Substitutions in a nanobody directed at a Bradyrhizobium RloB family protein

A glutamate on one helix of the target, an RloB family protein from an unclassified Bradyrhizobium, stood out in the starting complex. The nanobody gathered charged, polar and nonpolar side chains around this single residue. All structures and effects described here came from prediction, and none was confirmed by experiment.

Target sequence: MELRPSTFMRVRRLRSRAQLSFATSIAFSNSEDGIENLLDDTRRRRAVRDPKRRFLVVCEGKNSEPAYLRALARWADIIIDVIAAAGTPEVIAKKAIEEATSRGVIGRRRAKLLWYERTDEVWAVFDRDEHKYYEEALRLCEQNGIGIGRSNPCFEVWIVLHFEDFHRPDDRDKVFDHLCNLCPGYEEGKGKKVDFDELLKNLNAAEERAEAQLAARSNEGSEHNPPSTTFFMLTRSVRRKTK

Starting nanobody sequence: QVQLQESGGGLVAAGGSLRLSCAASGNTSLIRTMGWYRQAPGKERELVASISKYGVTKYADSVKGRFTISRDNAKNTVYLAMASLKPEDTAVYYCAALNIFNYGWGFEDEDYIDYWGQGTQVTVSS

This is the structural model for those sequences.
């Protein structure tokens, strides 16, 4: 919709609303090819009840992250826009900042808003890479209020946690092989064919396991050591209701 | 559980300097962002400064350029160096922290603070 904040002094988000940041407000849904039509329907339905919360996630788009995020959006009945960026964690972080700025999610005056008052959150999702680029990505995200969904060595650590606790410092290939044993068929299409809607039935357990995993790494010396993931902070934020 | 202990408060003349310290104890491996709030008589508590585990700092406009926050991760201690103090800086200064499960942006909202110190008085005489 167009009327979102050009009505700039629009406290429209107070009355309605919180609707549909245009220029600005584009929904990502299961109906990828019909997004404009879905958006029109969504806007009319949102006027009948509270608007859906909107998240923007920038990630490397070739693997299972986008498919997982689509399932998460369905599961939580929210909008998750996914933008693919190729490259290092720093590139992903910079793209997230660029998108947050263009959508009016961050900026000088936006820093005054309480985080829970914003209708949109922006997240960067990436795997561990060379230390230099990884640390810079973390600093850029923190400086600009971008959520961080990082995994070491890789996103598949988060998927494994839907099945079991996991604390071995396996490299990326070993984590992948282990996941293929837990989830037959994962190897095919690098997880693109996995039924993530079914997997999300285990989300509560996965979040608890991820928290314990991260605490263990931090107690051992660094929350960044493998295996670790902060993706559960995104899923918890997705589930969190505004005050 | 985490405990925060402030020190370094006191009485100082206008234009003077003080250095506050806050030492964390307990499950300190779970601490991510640390910083300071202050409450002047008759006013609401307000953010002063914060510093993340990665060294990202933020300051209230009223103290920018005069106060410097720093952190010693090995000692789990945060410091607030206060220079060019004004009578308006008179307040109880509270150390505050977020755990690693709380995203760093929450430090700006008092309601999201996971741990609070007991406070230390800073009085700036005119």
């Amino acid at each position: 919709m167009e009327l979102r904040p050009s009505t700039f002094m629009r406290v429209r988000r107070l009355r309605s609303r919180a609707q549909l940041s245009f220029a600005t407000s584009i929904a990502f849904s299961n109906s990828e090819d019909g997004i404009e039509n879905l958006l029109d329907d969504t806007r009319r339905r949102r006027a009948v009840r509270d608007p859906k919360r909107r998240f923007l996630v920038v990630c490397e788009g070739k693997n299972s992250e986008p498919a997982y995020l689509r399932a998460l959006a369905r599961w939580a009945d929210i909008i998750i826009d996914v933008i693919a960026a190729a490259g290092t964690p720093e590139v992903i972080a910079k793209k997230a900042i660029e998108e947050a700025t263009s959508r009016g999610v961050i900026g000088r005056r936006r820093a005054k808003l309480l985080w829970y008052e914003r209708t949109d959150e922006v997240w960067a999702v990436f795997d561990r890479d060379e230390h230099k680029y990884y640390e810079e990505a973390l600093r850029l995200c923190e400086q600009n209020g971008i959520g961080i969904g990082r995994s070491n060595p890789c996103f598949e650590v988060w998927i494994v946690l839907h099945f079991e606790d996991f604390h071995r410092p396996d490299d990326r290939d070993k984590v992948f092989d282990h996941l293929c044993n837990l989830c037959p068929g994962y190897e095919e299409g690098k997880g693109k064919k996995v039924d993530f809607d079914e997997l999300l039935k285990n989300l509560n357990a996965a979040e608890e396991r991820a928290e314990a995993q991260l605490a263990a790494r931090s107690n051992e010396g660094s929350e960044h050591n493998p295996p670790s993931t902060t993706f559960f902070m995104l899923t918890r934020s997705v589930r969190r209701k505004t005050k | 559980q985490v405990q925060l202990q402030e020190s370094g408060g006191g009485l100082v003349a206008a234009g003077g300097s003080l250095r506050l310290s806050c030492a964390a104890s307990g499950n300190t491996s779970l601490i991510r962002t640390m910083g300071w709030y202050r409450q002047a008589p008759g006013k609401e508590r307000e953010l002063v400064a914060s510093i993340s585990k990665y060294g990202v700092t933020k300051y209230a406009d009223s103290v920018k350029g005069r106060f410097t926050i720093s952190r010693d991760n090995a000692k789990n201690t945060v410091y607030l160096a206060m220079a060019s103090l004004k009578p308006e800086d008179t307040a109880v200064y509270y150390c505050a922290a977020l755990n690693i499960f709380n995203y760093g942006w929450g430090f700006e909202d008092e309601d999201y603070i996971d741990y609070w110190g007991q406070g230390t008085q800073v009085t700036v005489s005119s």

Residues are numbered sequentially along each chain, without an antibody numbering scheme. The target's glutamate, Glu142, formed a salt bridge with binder Arg32 in CDR1, the first binding loop. From CDR2, Ser52 hydrogen bonded to it while Tyr54 and Val56 lay against it. In CDR3, Ile100 and Phe101 covered the helix around target Leu214, and Tyr103 and Trp105 reached the strand bearing target Gly147 and Ile148. This design was the first baseline, meaning the best design so far, from which each variant was made and against which it was judged.

1. The variant with Ser29→Pro, Val56→Ala and Gly106→Arg came out behind in the prediction. Ser29, in CDR1, had hydrogen bonded to target Asn219 and, through its backbone, to Ser218. Val56 had rested against target Arg139, Glu142 and Gln143, while Gly106 in CDR3 had no steady partner. Proline lacks both a hydroxyl and a backbone NH, and alanine covers less surface than valine. Either loss may have mattered, but the variant could not be placed reliably on the target.

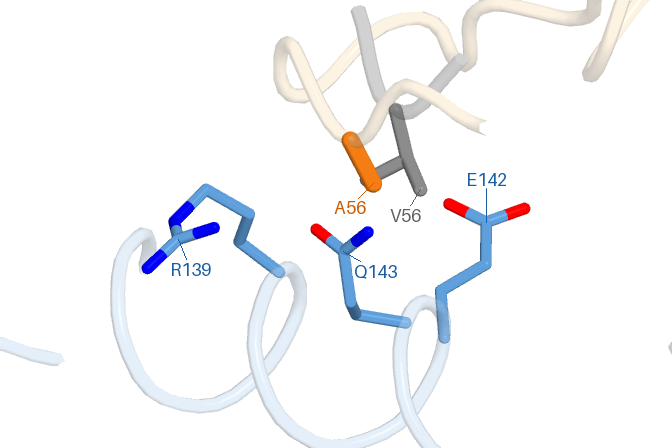
Binder Val56→Ala is shown near target Arg139, Glu142 and Gln143, with the old side chain gray, the new one orange and the target's residues blue. Only one of the repeated predictions is pictured each time, with dashes for its possible hydrogen bonds; the discussion ignores those that don't recur across predictions.

2. Arg32→Tyr, Lys53→Arg and Tyr103→Gln together were predicted to impair binding severely. Binder Arg32 and Lys53 had formed salt bridges with target Glu142 and Glu223, respectively. Tyr103 had touched target Trp123, Ile148 and Met233 and hydrogen bonded to the Ile148 backbone. No dependable complex emerged, so the lost charge at 32 and the lost ring at 103 were only candidate causes.

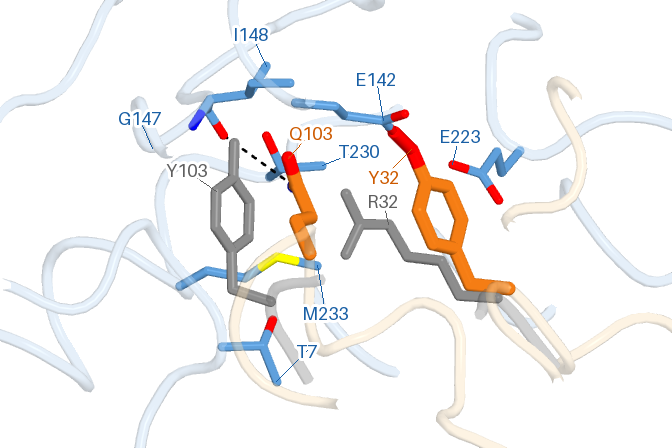
Binder Tyr103→Gln and Arg32→Tyr appear with target Glu142, Ile148, Glu223 and Met233.

3. With Ser29→Leu, Val56→Ser and Asp109→Ile, the nanobody was far less likely to bind, by the model. Its position became uncertain. Leucine could not reproduce serine's side-chain hydrogen bond to target Asn219, and serine at 56 offered the Glu142 helix less nonpolar surface. Binder Asp109, in CDR3, had no regular contact to lose.

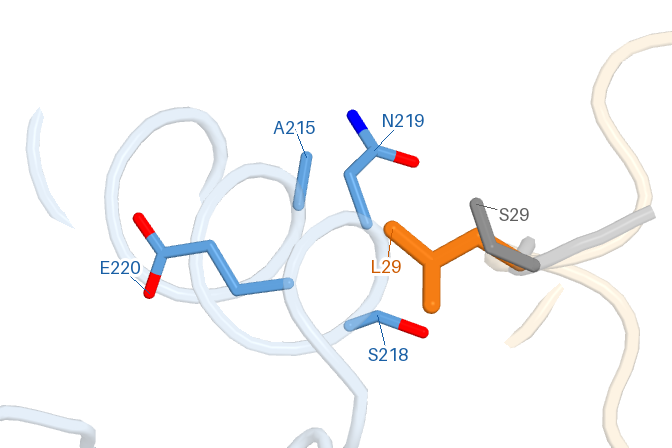
Binder Ser29→Leu is laid onto the earlier pose beside target Ala215, Ser218 and Asn219.

4. Pairing Ser29→Gly with Gly106→Arg was predicted to diminish binding. Glycine removed the hydroxyl that had engaged target Asn219 and may have loosened CDR1. As in variant 1, however, an arginine arrived at position 106 and the complex was poorly defined, so the two effects could not be separated.

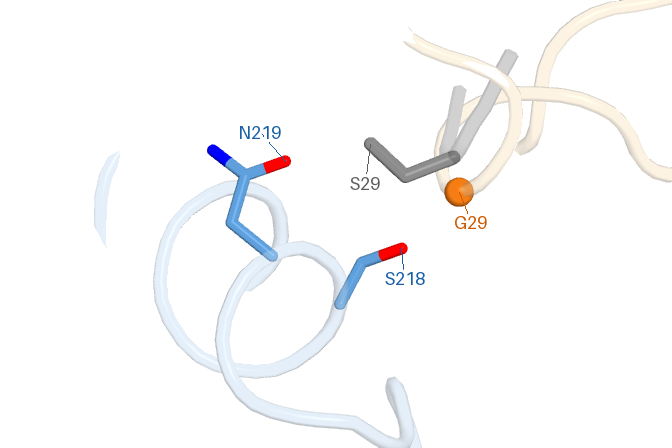
Binder Ser29→Gly is shown with target Ser218 and Asn219.

5. The substitutions Tyr54→Ile, Ile100→Arg and Tyr112→Arg left the variant far behind in the prediction. Tyr54 had spread across target Leu138, Arg139, Glu142 and His224, hydrogen bonding to the histidine. Ile100 had met target Leu214, and Tyr112 in CDR3 had no stable contact. Removing a broad ring and putting a charge beside a leucine were both plausible reasons why no convincing complex formed.

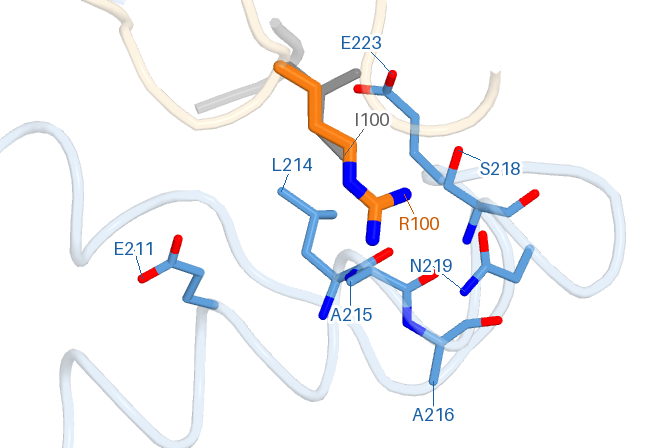
Binder Ile100→Arg is superimposed on the earlier pose near target Leu214, Ser218 and Glu223.

6. Tyr54→Asn, Tyr103→Ile and Tyr112→Trp were predicted to diminish binding greatly. Asparagine was probably too short to span target Leu138 and His224 as tyrosine had, and isoleucine's side chain could not hydrogen bond to the target's Ile148 backbone. The model settled on no clear arrangement, and the starting design remained the baseline.

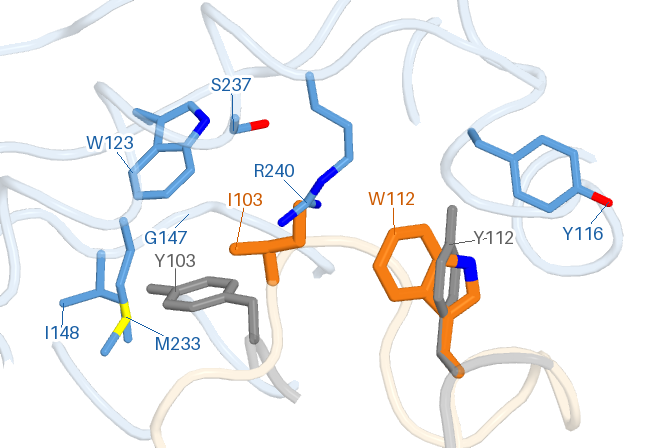
Binder Tyr103→Ile and Tyr112→Trp are laid onto the earlier pose with target Trp123, Ile148, Met233 and Arg240.

7. The variant with Tyr103→Glu, Gly106→Glu and Glu108→Met came out ahead in the prediction. Glu103 kept the hydrogen bond to the target's Ile148 backbone and lay against Trp123 and Gly147, so that bond did not require a ring. Glu106 gained a salt bridge with target Arg240, whereas position 108, also in CDR3, had no steady contact before or after. The nanobody shifted, bringing Ile100 against target Glu223 and taking Val56 off target Arg139. No substitution could be credited alone, and all three entered the new baseline.

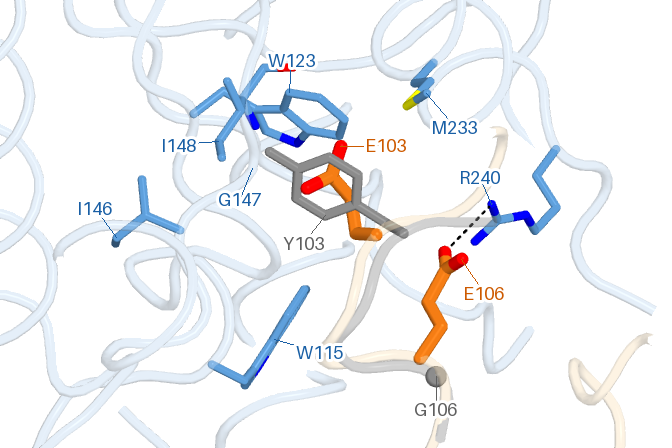
Binder Tyr103→Glu and Gly106→Glu appear with target Trp123, Gly147, Ile148 and Arg240.

8. Arg32→Thr with Asn102→Ile made binding much less likely, by the model. In this baseline, Arg32 had only grazed target Glu142 and Glu223, and Asn102 in CDR3 had only brushed target Met233. Such light contacts did not explain the large effect or the loss of a well-defined complex, although arginine's attraction to the nearby glutamates may have counted.

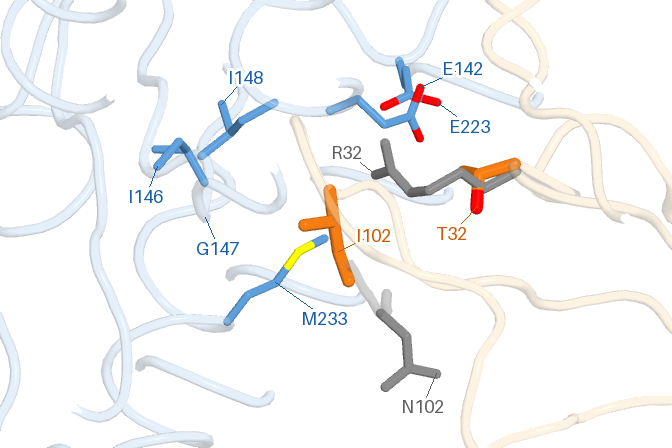
Binder Asn102→Ile and Arg32→Thr are overlaid on the earlier pose near target Glu142, Glu223 and Met233.

9. Combining Ser29→Asp and Tyr54→Asn was predicted to impair binding sharply. Ser29 had retained its hydrogen bonds to target Ser218 and Asn219, and Tyr54 had lain on target Leu138 and Glu142. The variant's placement was unreliable, perhaps because it brought a charge to the first patch and withdrew an aromatic surface from the second.

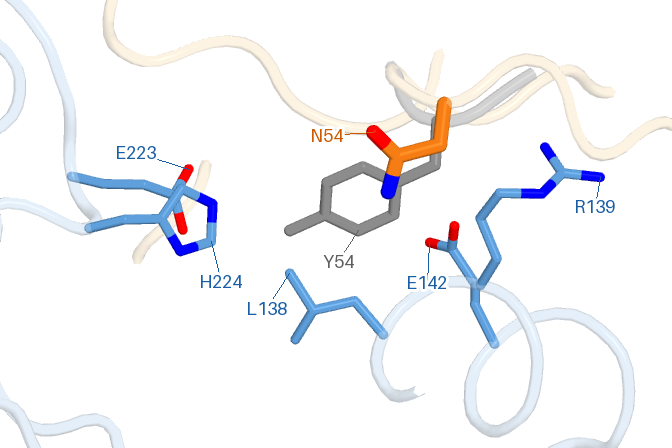
Binder Tyr54→Asn is laid onto the earlier pose beside target Leu138, Arg139, Glu142 and His224.

10. A variant carrying Asn27→Asp, Ile100→Met and Glu103→Val fell far behind in the prediction. Asn27, in CDR1, had scarcely reached target Asn219, while Ile100 had fitted against target Leu214 and Glu223. Flexible methionine may have filled that space less well, and valine had no side-chain acceptor for the target's Ile148 backbone. No trustworthy structure was available to check either idea.

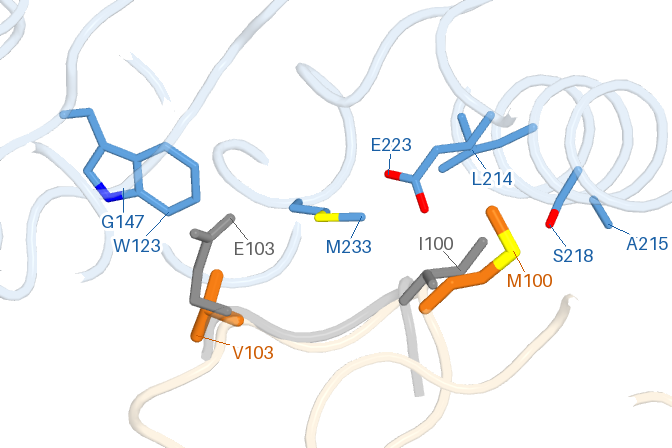
Binder Ile100→Met and Glu103→Val are shown with target Trp123, Gly147, Leu214 and Glu223.

11. Glu103→Tyr, Glu106→Gly and Asp111→Glu came out about level with the baseline in the prediction. The restored Tyr103 lay against target Thr230 and Met233 without bonding to Ile148, and Gly106 gave up the salt bridge to target Arg240. Glu111, in CDR3, gained a contact with target Lys243, which may have compensated. The glutamates at 103 and 106 were thus dispensable in this setting, but with no advantage from the exchange, the baseline kept them.

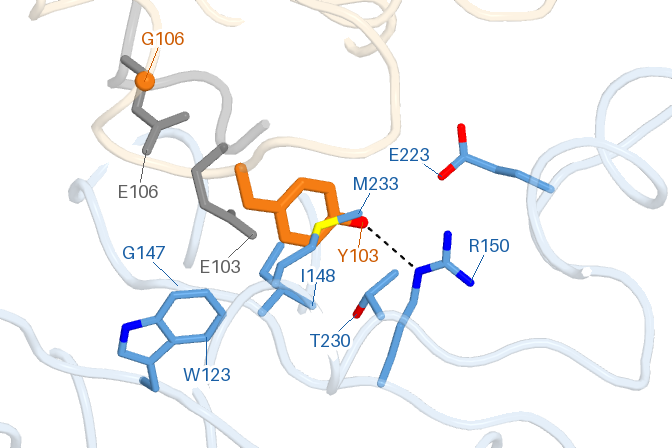
Binder Glu103→Tyr and Glu106→Gly appear with target Trp123, Ile148, Thr230 and Met233.

12. For Arg32→Trp, Lys58→Thr and Glu103→Thr, the model predicted greatly diminished binding. Lys58 in CDR2 had hydrogen bonded to the target backbone at Gln143, as Glu103 had at Ile148, and threonine may have been too short for either role. Tryptophan also replaced a positive charge near target Glu142 and Glu223 with a bulky neutral ring. The new contacts could not be established.

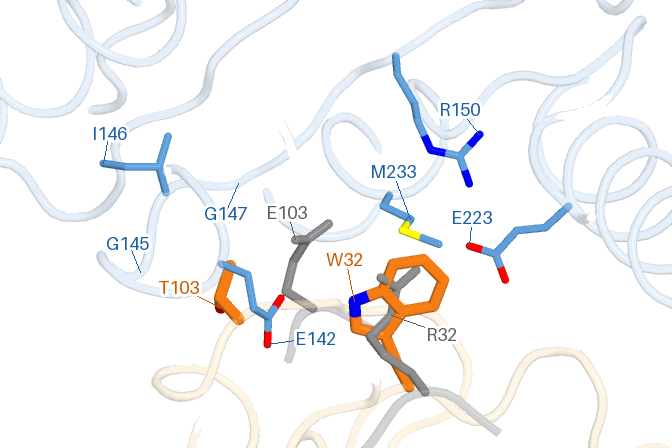
Binder Glu103→Thr and Arg32→Trp are shown with target Glu142, Gly147, Glu223 and Met233.

13. Combining Ser29→Gln and Gly104→Phe was predicted to improve binding. Gln29 preserved the backbone hydrogen bond to target Ser218 and lay along Ser218 and Asn219. In CDR3, Gly104 had hardly reached target Glu142, whereas Phe104 rested against it as the nanobody shifted. The larger side chains plausibly buried more surface, though their separate shares were unknown. Both were carried into the baseline.

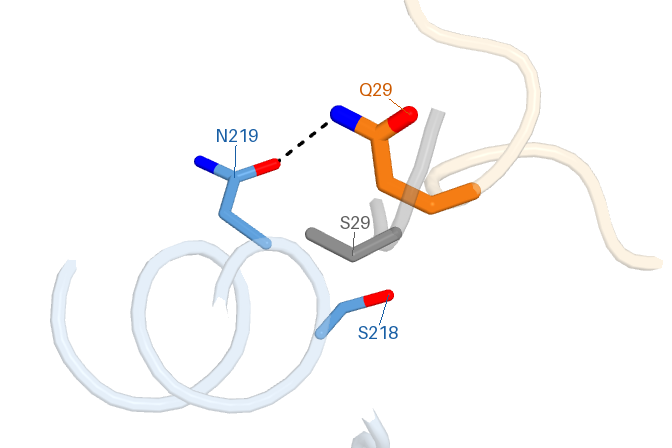
Binder Ser29→Gln is shown beside target Ser218 and Asn219.

14. With Asn102→Gly, Tyr112→Gly and Asp114→Asn, all in CDR3, the nanobody was more likely to bind, by the model. Direct contacts did not explain this. Position 102 still only brushed target Met233, position 114 had no steady partner, and Gly112 lost the packing and hydrogen bond that Tyr112 had by then made with target Arg240. The glycines may instead have let the loop resettle. In the shifted complex, binder Phe104 gained target Gly145 and Ile146, Trp105 exchanged target Ile146 for Trp123, and Phe101 left target Phe232. This variant became the baseline.

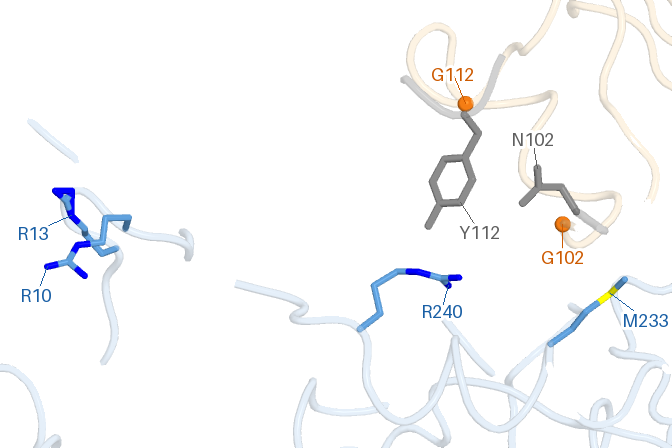
Binder Tyr112→Gly and Asn102→Gly appear with target Arg10, Arg13, Met233 and Arg240.

15. Tyr54→Asn with Ile100→Thr came out far behind in the prediction. Tyr54 had covered target Glu135, Leu138, Arg139 and Glu142 and hydrogen bonded to His224, while Ile100 had sat against target Leu214 and Glu223. Both replacements were smaller and more polar, so lost packing was a likely reason why the nanobody found no definite position.

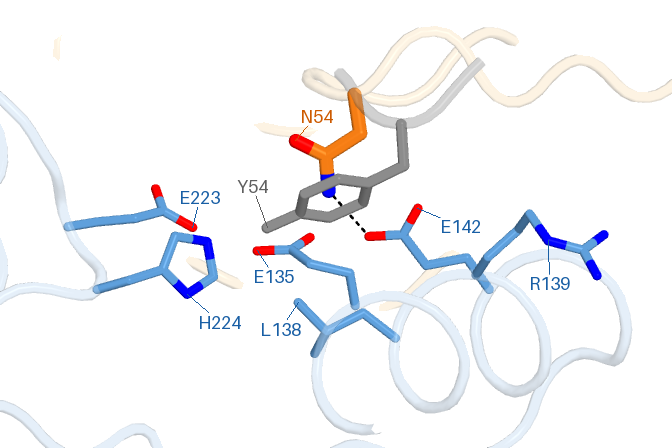
Binder Tyr54→Asn is shown with target Glu135, Leu138, Arg139, Glu142 and His224.

16. Phe101→Tyr, Gly102→Ala and Phe104→Trp were predicted to impair binding greatly. Ala102 and Trp104 kept their predecessors' partners, but Tyr101 lost target Leu214 while retaining Glu211 and Ala215. The nanobody shifted, breaking Gln29's hydrogen bond to target Asn219 and Lys53's salt bridge to target Glu223. Binder Arg32 switched from target Glu142 to Glu223 and came close to the like charge of target Arg150. Modest additions of bulk in CDR3 thus seemed to disturb polar contacts in the other loops, and the baseline stood.

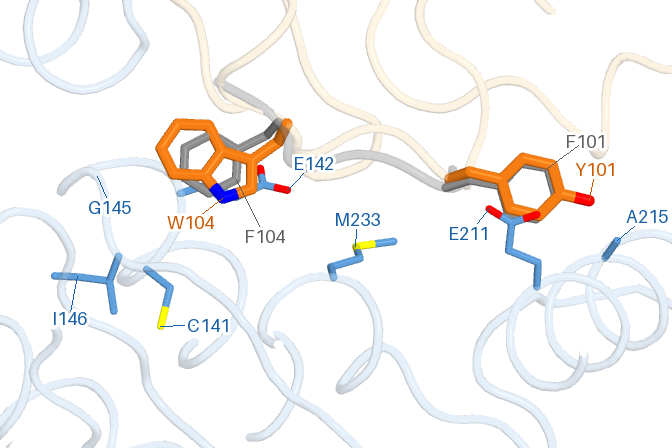
Binder Phe104→Trp and Phe101→Tyr are shown near target Glu142, Ile146, Glu211 and Ala215, with the old binder laid onto the new pose.

The best design overall was variant 14, which came out far ahead of the start in the prediction and had a confidently modelled interface. It carried Ser29→Gln, Asn102→Gly, Tyr103→Glu, Gly104→Phe, Gly106→Glu, Glu108→Met, Tyr112→Gly and Asp114→Asn.

Final nanobody sequence: QVQLQESGGGLVAAGGSLRLSCAASGNTQLIRTMGWYRQAPGKERELVASISKYGVTKYADSVKGRFTISRDNAKNTVYLAMASLKPEDTAVYYCAALNIFGEFWEFMDEDGINYWGQGTQVTVSS

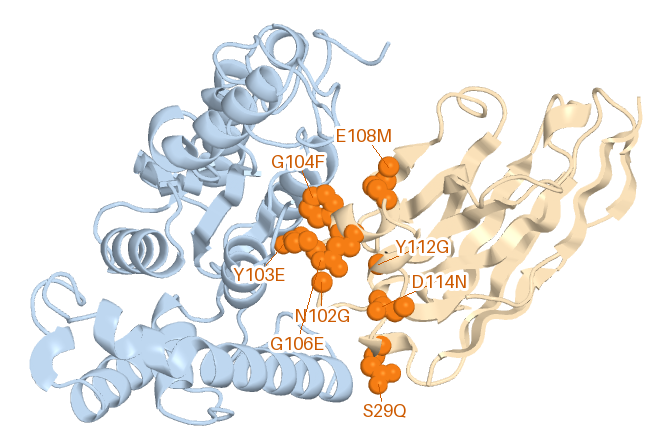
The whole final complex is shown with the target pale blue, the binder pale orange and the side chains that differ from the start as orange spheres.

Because substitutions always came in groups, the preference at any one position remained an inference. The predictions favored a binder that surrounded target Glu142 with a positive Arg32, a hydrogen-bonding Ser52 and the packing surfaces of Tyr54, Val56 and Phe104, while Lys53 paired with target Glu223. On the helix bearing target Leu214, they favored nonpolar Ile100 and Phe101, with a neutral polar residue at binder position 29 beside target Ser218 and Asn219. Near target Trp123 and Ile148, they favored Trp105 and accepted either glutamate or tyrosine at 103. Binder Glu106 supplied an optional salt bridge to target Arg240, and glycines suited positions 102 and 112.

The predictions went against variants that removed Arg32 or the Tyr54 ring, replaced Ile100, shrank Val56, placed a β-branched residue at 103 or arginine at 106, or enlarged positions 101, 102 and 104 together. Overall, they favored close nonpolar packing on both helices, with the binder's positive charges facing target Glu142 and Glu223 and kept away from target Arg150.